A site that mixes exposed nonpolar side chains with charged ones poses a double problem: a binder must cover the former without stranding the latter away from water or a partner. The site studied here, on the strands and adjoining helices of a GNAT family acetyltransferase from Actinomycetota, was of this kind.

Target sequence: MRLVQLPAAVFTALAAGDLAAADELSPVPLTAYFAGPDWASVWRRRAAQLTTHPEDAGWITRVIWDPTRRAAVGRAGFHGAPDRDGMVEIGYAVGPVWRRQGYARAAFEQLLTRARAEPAVRTVRVTISPTNTASRALALPYGFVPVGEQEDDEDGLELVYEVAADDLRA

Starting minibinder, with two helices: MTFEEYVRRNAPDIRRRFRRRLAFLLRRLAAMRRVRRKQIRRALRLFAEDFYEQIRHDYERALRQ

Backbone model:
């Protein structure tokens, strides 16, 4: 399983719902689910982000790629480079037909490994809906603790979980 | 091996992890500008529940090895 970085043009095509254009520009084959409505807001944000912050390209959303099955099964990455306080936030999603096959855990672990290796990263954050028991169960073994809450207009109440980068190495 | 036996055998490691994570949580709560008493209570309740669940998962993983 690999996290495949996408060129900026792929984010633009996915934000437009244009699978054919995105697939042509992507390093790996994509699926209709990538260009569908469930992830459209993420692609719009990443496309806009890279317009003003091209330095984020190596940090943001990648394709979860299974080379054995030759399948693009999901997306995972940081929301951006570390902020002034050294915080990075993880976002991920696995397509419905690929869930509960270990892809989310594998992607999550690769992102944590990278965060652990980056000197500028002091804190890793993930936000989790209170009803998303799978995401909470995924994060807990790595030492994430519930430091707060936030209200999201789209998603409602979310729990903010964080872990110190130094605790990832322990 | 039972869960109680697992906890007893791993107590020094479990206490160390508990203290480090609690210290981190308390530092984060202390850095917040307007932290209300019930927000602190809720965070500590979730922390305790989450930590117990994590030790359970560690135990279950140990049984598979």
């Amino acid at each position: 399983m690999r996290l495949v970085q996408l060129p900026a043009a792929v984010f633009t095509a996915l934000a437009a719902g244009d699978l054919a254009a995105a697939d042509e520009l992507s390093p790996v084959p994509l699926t209709a689910y990538f260009a569908g409505p469930d992830w459209a807001s993420v692609w719009r944000r990443r496309a806009a982000q890279l317009t003003t912050h091209p330095e984020d390209a190596g940090w943001i959303t990648r394709v979860i790629w299974d080379p054995t099955r030759r399948a693009a099964v999901g997306r995972a990455g940081f929301h951006g480079a570390p902020d002034r306080d050294g915080m990075v936030e993880i976002g991920y999603a696995v397509g419905p037909v690929w869930r509960r096959q270990g892809y989310a855990r594998a992607a999550f672990e690769q992102l944590l490994t990278r965060a652990r290796a980056e000197p500028a990263v002091r804190t890793v954050r993930v936000t989790i809906s209170p009803t998303n028991t799978a995401s909470r169960a995924l994060a807990l073994p790595y030492g994430f603790v519930p430091v707060g809450e936030q209200e999201d207009d789209e998603d409602g109440l979310e729990l903010v979980y964080e872990v110190a980068a130094d605790d990832l190495r322990a | 091996m039972t869960f109680e036996e697992y906890v007893r055998r791993n107590a020094p490691d479990i206490r160390r992890r508990f203290r480090r994570r609690l210290a981190f949580l308390l530092r984060r709560l202390a850095a917040m500008r307007r932290v209300r008493r019930k927000q602190i209570r809720r965070a500590l309740r979730l922390f305790a529940e989450d930590f117990y669940e994590q030790i359970r998962h560690d135990y279950e993983r140990a049984l598979r090895q």

All structures and binding outcomes were computed predictions, not measurements. Each step modified the parent sequence, the best design up to that point. Residues numbered up to 65 below are the binder's, and those above 100 are the target's.

## Step 1: positions 21 and 25

The verdict on aspartate in place of Arg21 and glutamine in place of Leu25 was sharply reduced predicted binding. These first-helix residues had rested against the target's Val145 and Val147, respectively. The variant could not be placed reliably, perhaps because the polar replacements covered the valines poorly.

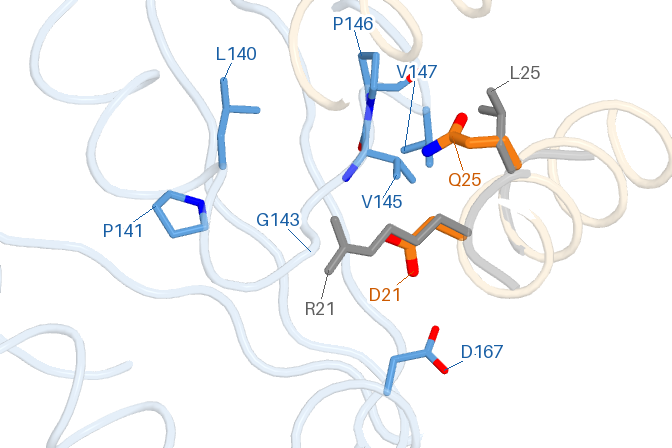
Asp21 and Gln25 overlaid on the parent pose near Val145 and Val147, with old side chains gray, new ones orange and target residues blue. Here and below, any dashes link polar atoms that lie close in one sampled model; the text counts only contacts that most of the models share.

## Step 2: positions 21 and 64

With glutamine in place of Arg21 and alanine in place of Arg64, the complex showed improved predicted binding. Gln21 kept the Val145 contact and reached Gly143, while position 64 had no lasting target contact. Their effects were not separated, and both entered the parent sequence.

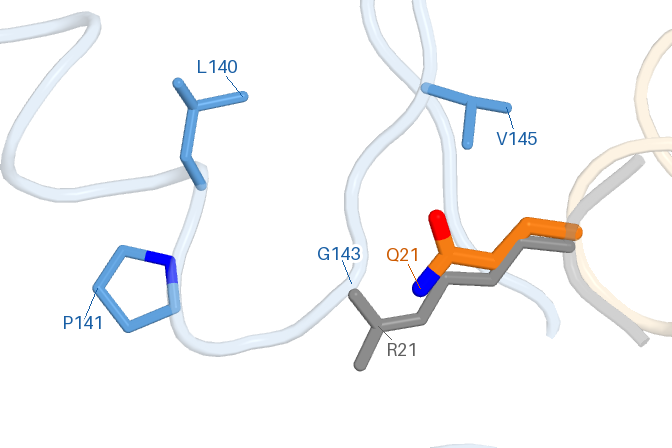
Glutamine in place of Arg21, near Gly143 and Val145.

## Step 3: positions 25 and 46

Owing to alanine in place of Leu25 and glycine in place of Leu46, the modelled complex weakened. Leu25 had covered Val147, and Leu46 had covered Pro146 and Leu159. The smaller residues only grazed the target, and new contacts elsewhere, including Leu29 against Val147, apparently did not compensate.

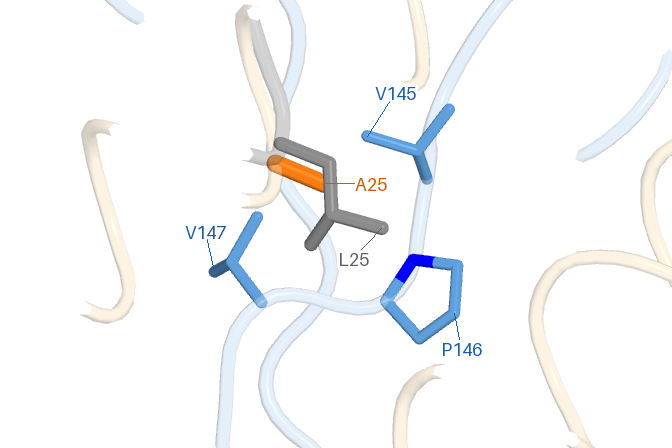
Alanine in place of Leu25, near Val145, Pro146 and Val147.

## Step 4: positions 28 and 50

What glutamine in place of Arg28 and glutamate in place of Asp50 did was greatly reduce expected binding. Arg28 had formed a salt bridge with Glu162, while Asp50 had paired with Arg136 and hydrogen-bonded to Tyr161. No dependable pose emerged; the lost charge, the longer acid or both could have been responsible.

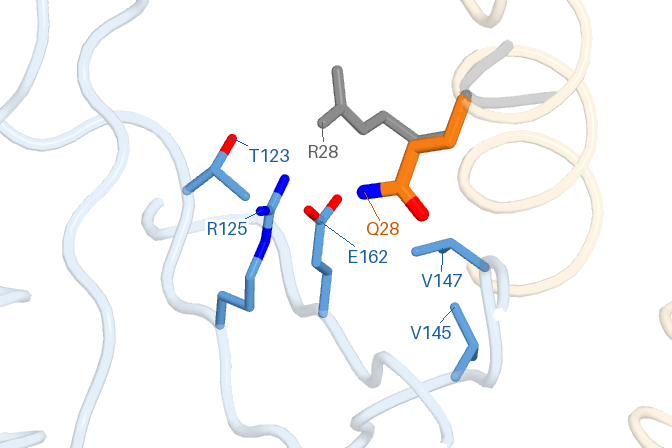
Gln28 overlaid on the parent pose near Arg125, Val147 and Glu162.

## Step 5: positions 28 and 29

For methionine in place of Arg28 and histidine in place of Leu29, the computed verdict was much poorer binding, with an uncertain pose. Leu29 had only brushed Val147, so losing the salt bridge from Arg28 to Glu162 seemed the likelier cause.

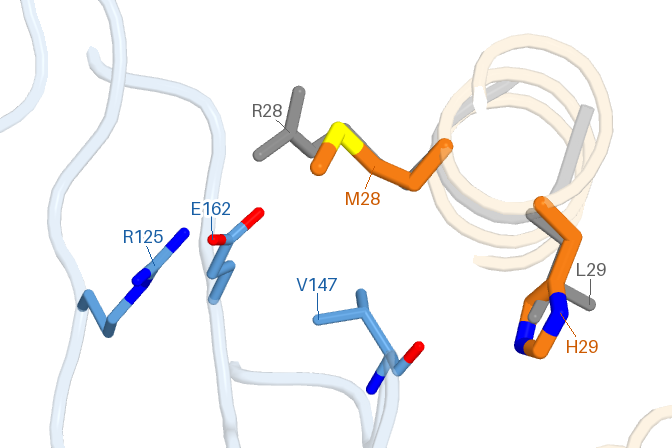
Met28 and His29 overlaid on the parent pose near Val147 and Glu162.

## Step 6: positions 20 and 42

Following the introduction of proline in place of Arg20 and leucine in place of Arg42, predicted binding was severely impaired. Their respective salt bridges to Asp167 and Glu149 disappeared. Proline, which lacks a backbone amide hydrogen, may also have disturbed the first helix.

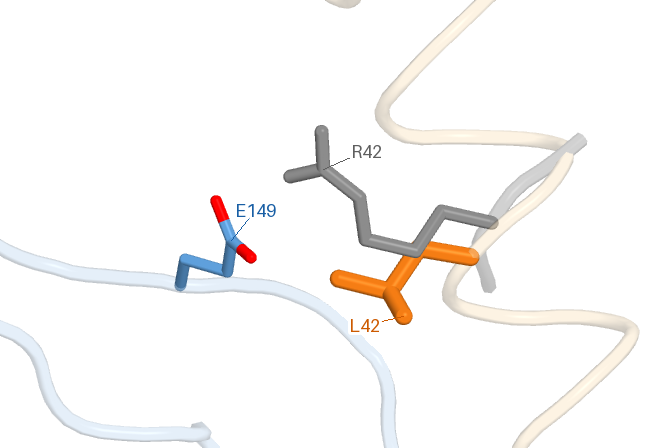
Leucine in place of Arg42, near Glu149.

## Step 7: positions 20 and 24

Owing to glutamate in place of Arg20 and methionine in place of Phe24, the modelled complex weakened greatly and had no reliable pose. Phe24 had lain against Val145, Glu162, Val163 and Ala164. Flexible methionine may have covered this patch less well, and Glu20 may have repelled Asp167.

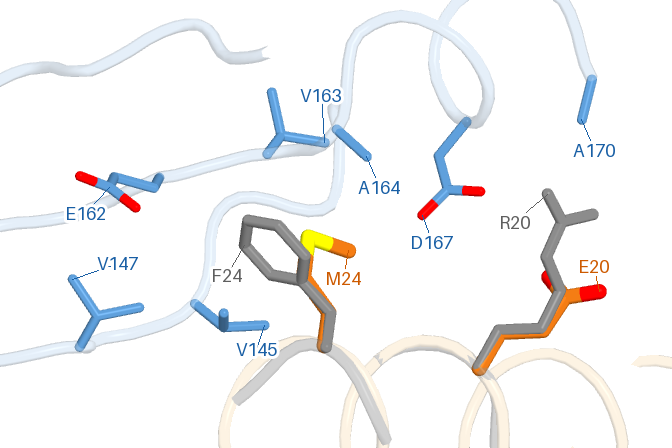
Glu20 and Met24 overlaid on the parent pose near Val145, Ala164 and Asp167.

## Step 8: positions 21 and 24

The effect of asparagine in place of Gln21 and histidine in place of Phe24 was a steep fall in predicted binding. Both original residues had touched Val145. The variant's placement was doubtful, but a shorter amide and a smaller, more polar ring plausibly shielded that valine less.

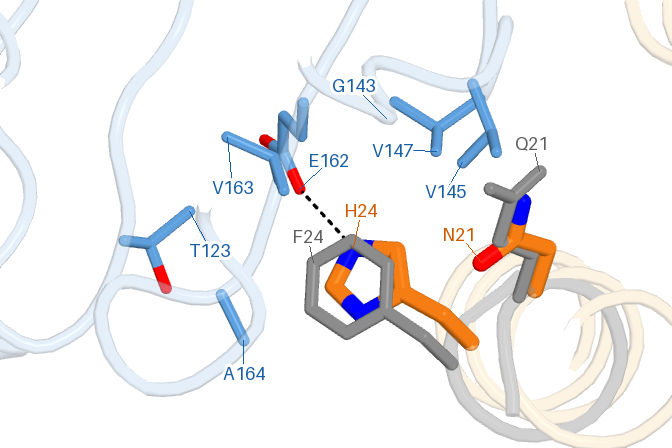
Asn21 and His24 near Gly143, Val145 and Val163.

## Step 9: positions 24 and 25

The verdict on tyrosine in place of both Phe24 and Leu25 was far weaker expected binding, without a trustworthy pose. The added hydroxyl at 24 or the bulkier ring at 25 may not have fitted where the originals met the target's strands.

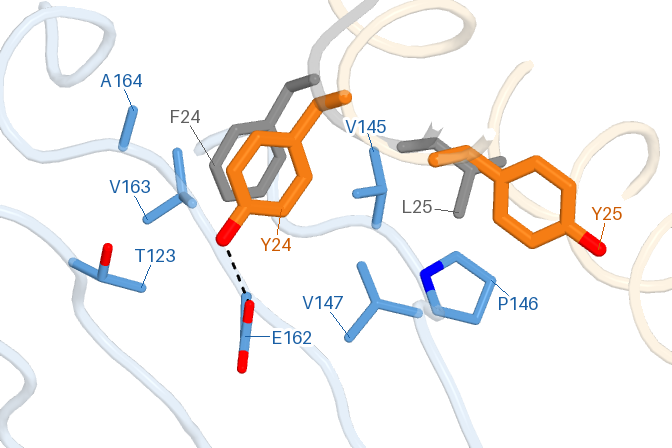
Tyr24 and Tyr25 near Val145, Val147 and Glu162.

## Step 10: positions 25 and 47

With isoleucine in place of Leu25 and valine in place of Phe47, the complex showed greatly impaired predicted binding. Position 25 shifted from Val147 to Val145, and Val47 scarcely reached Pro146, whereas Phe47 had covered both Val145 and Pro146. Nonpolar character alone seemed insufficient, and both β-branched replacements also tend to suit helices less.

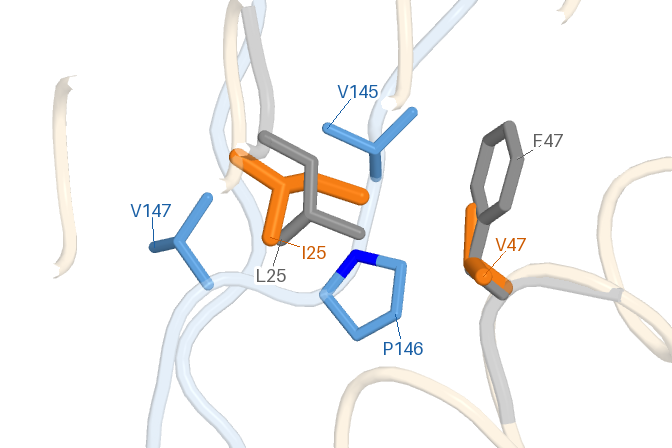
Ile25 and Val47 near Val145, Pro146 and Val147.

## Step 11: positions 12 and 42

With serine in place of Pro12 and glutamate in place of Arg42, the modelled complex stayed about as strong as before. Position 12 made no stable target contact. Glu42 put a like charge beside Glu149, suggesting that the former salt bridge mattered little, unless Ser12 offset its loss. Neither replacement was kept.

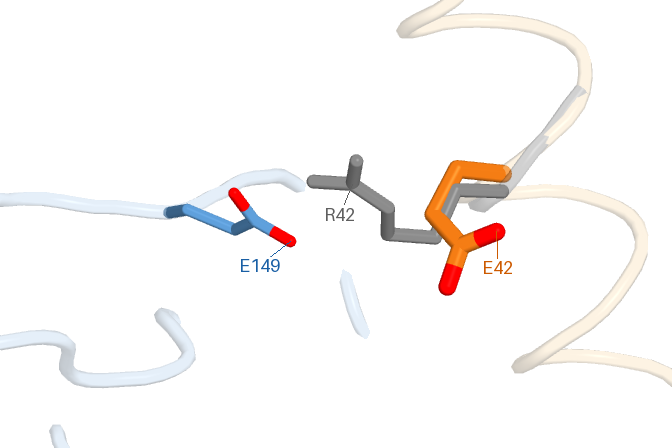
Glutamate in place of Arg42, near Glu149.

## Step 12: positions 32 and 54

What glutamine in place of Met32 and leucine in place of Gln54 did was boost predicted binding. In the binder's loop, Met32 had only skimmed Val147, whereas Gln32 hydrogen-bonded to its backbone. Position 54 moved from Leu140 to Pro141, whose nonpolar ring suits leucine. Either could have helped, and both joined the parent sequence.

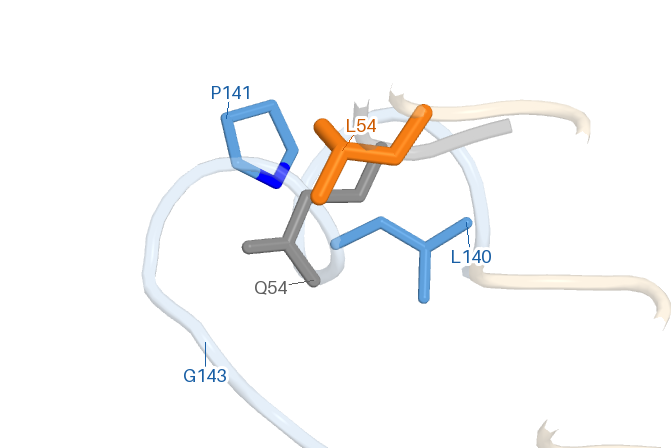
Leucine in place of Gln54, near Leu140 and Pro141.

## Step 13: positions 46 and 54

For proline in place of Leu46 and phenylalanine in place of Leu54, the computed verdict was a large loss of binding. Phe54 kept Pro141 and added Gly143, but position 46 lost Leu159, Arg42 lost Glu149, and Phe47 lost Pro146. This pattern suggested that proline distorted the second helix.

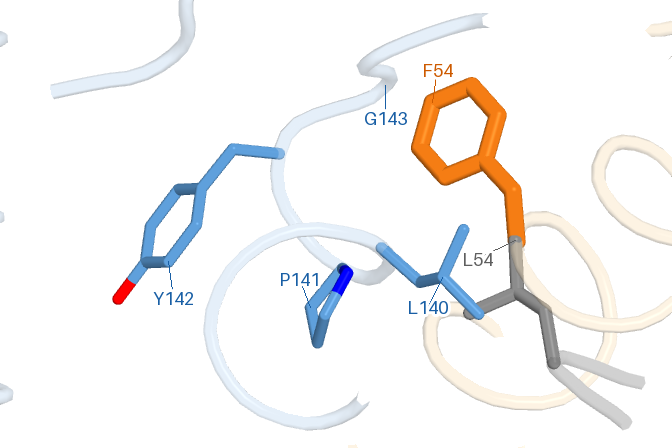
Phenylalanine in place of Leu54, near Pro141 and Gly143.

## Step 14: positions 42 and 50

Following the introduction of leucine in place of Arg42 and serine in place of Asp50, expected binding dropped steeply. Leu42 touched Glu149 without a salt bridge, and Ser50 lacked the bonds to Arg136 and Tyr161, although Glu53 now paired with Arg136. Given step 11, losing Asp50 was the more probable cause.

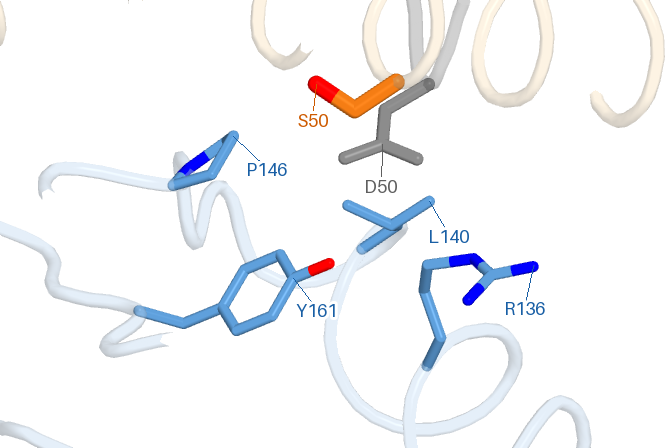
Serine in place of Asp50, near Arg136 and Tyr161.

## Step 15: positions 21 and 59

Owing to arginine in place of Gln21 and tryptophan in place of Tyr59, the modelled complex strengthened, and both were carried forward. The restored Arg21 kept Val145, touched Gly143 and hydrogen-bonded to the Leu140 backbone, a bond absent at the start. Position 59 had no persistent target contact. The new bond may have helped, but removing Arg21 had accompanied a gain in step 2, so arginine's own contribution remained unclear.

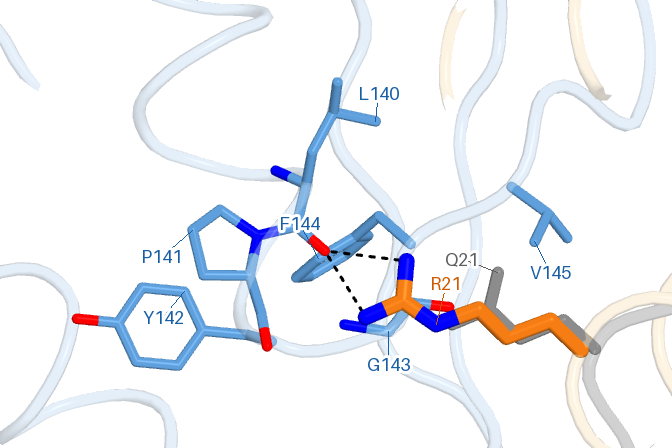
Arginine in place of Gln21, near Leu140, Gly143 and Val145.

## Step 16: positions 32 and 54

The effect of aspartate in place of Gln32 and tyrosine in place of Leu54 was to reduce predicted binding. Asp32, shorter and lacking a side-chain donor, lost the Val147 backbone bond. Tyr54 gave up Leu140 for Tyr142 and Gly143, while Arg21 switched backbone partners. Either replacement could have been costly.

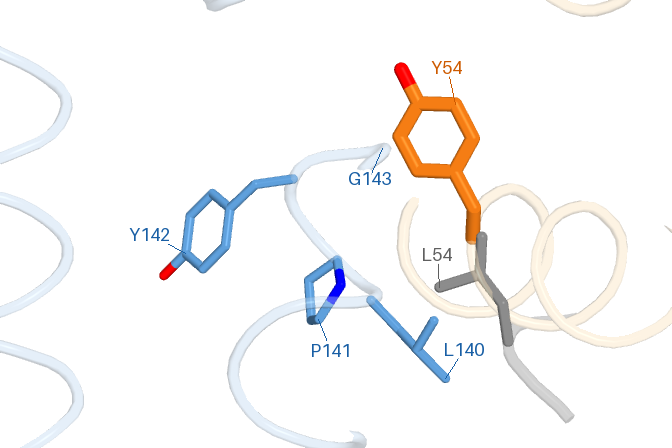
Tyrosine in place of Leu54, near Pro141, Tyr142 and Gly143.

## Step 17: positions 28 and 32

The verdict on histidine in place of Arg28 and tyrosine in place of Gln32 was far poorer computed binding, with no credible pose. Histidine, short and mostly neutral, probably could not preserve the Glu162 salt bridge, and tyrosine may not have reproduced the Val147 backbone bond.

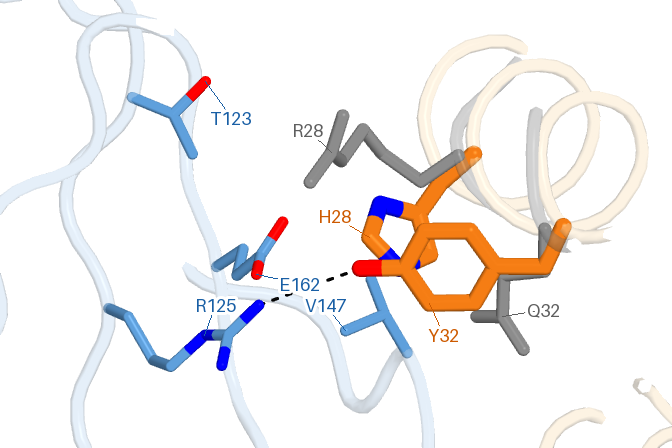
His28 and Tyr32 overlaid on the parent pose near Val147 and Glu162.

## The resulting design

The best design came from step 15 and was predicted to bind far better than the start. It carried Gln32, Leu54, Trp59 and Ala64, with position 21 returned to arginine.

Final sequence: MTFEEYVRRNAPDIRRRFRRRLAFLLRRLAAQRRVRRKQIRRALRLFAEDFYELIRHDWERALAQ

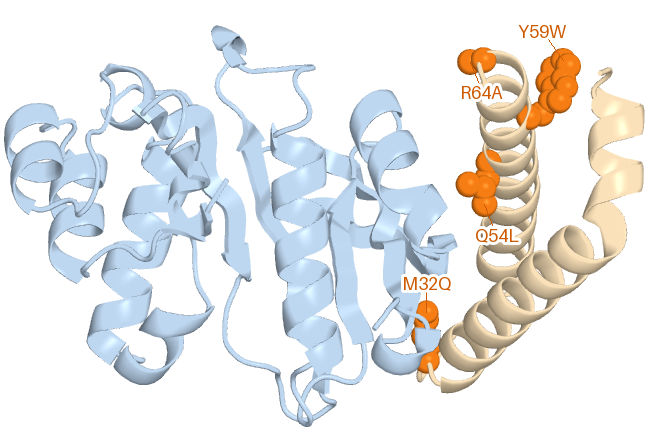
The final complex, with the target pale blue, the binder pale orange and side chains differing from the start as orange spheres.

Because replacements came in pairs, single-position preferences remained inferences. The predictions favored a nonpolar core of Phe24, Leu25, Leu46 and Phe47 over the target's Val145, Pro146 and Val147. Around it they favored arginines at 20 and 28 for Asp167 and Glu162, and aspartate at 50 for Arg136 and Tyr161; the charge at 42 seemed less important. At the edges they favored arginine or glutamine at 21, a backbone-bonding glutamine at 32, and leucine at 54 against Leu140 and Pro141.

They disfavored designs with smaller, more polar or β-branched core residues, tyrosines at 24 and 25, aromatic rings at 54, prolines at helical interface positions, or disrupted salt bridges at 20, 28 and 50.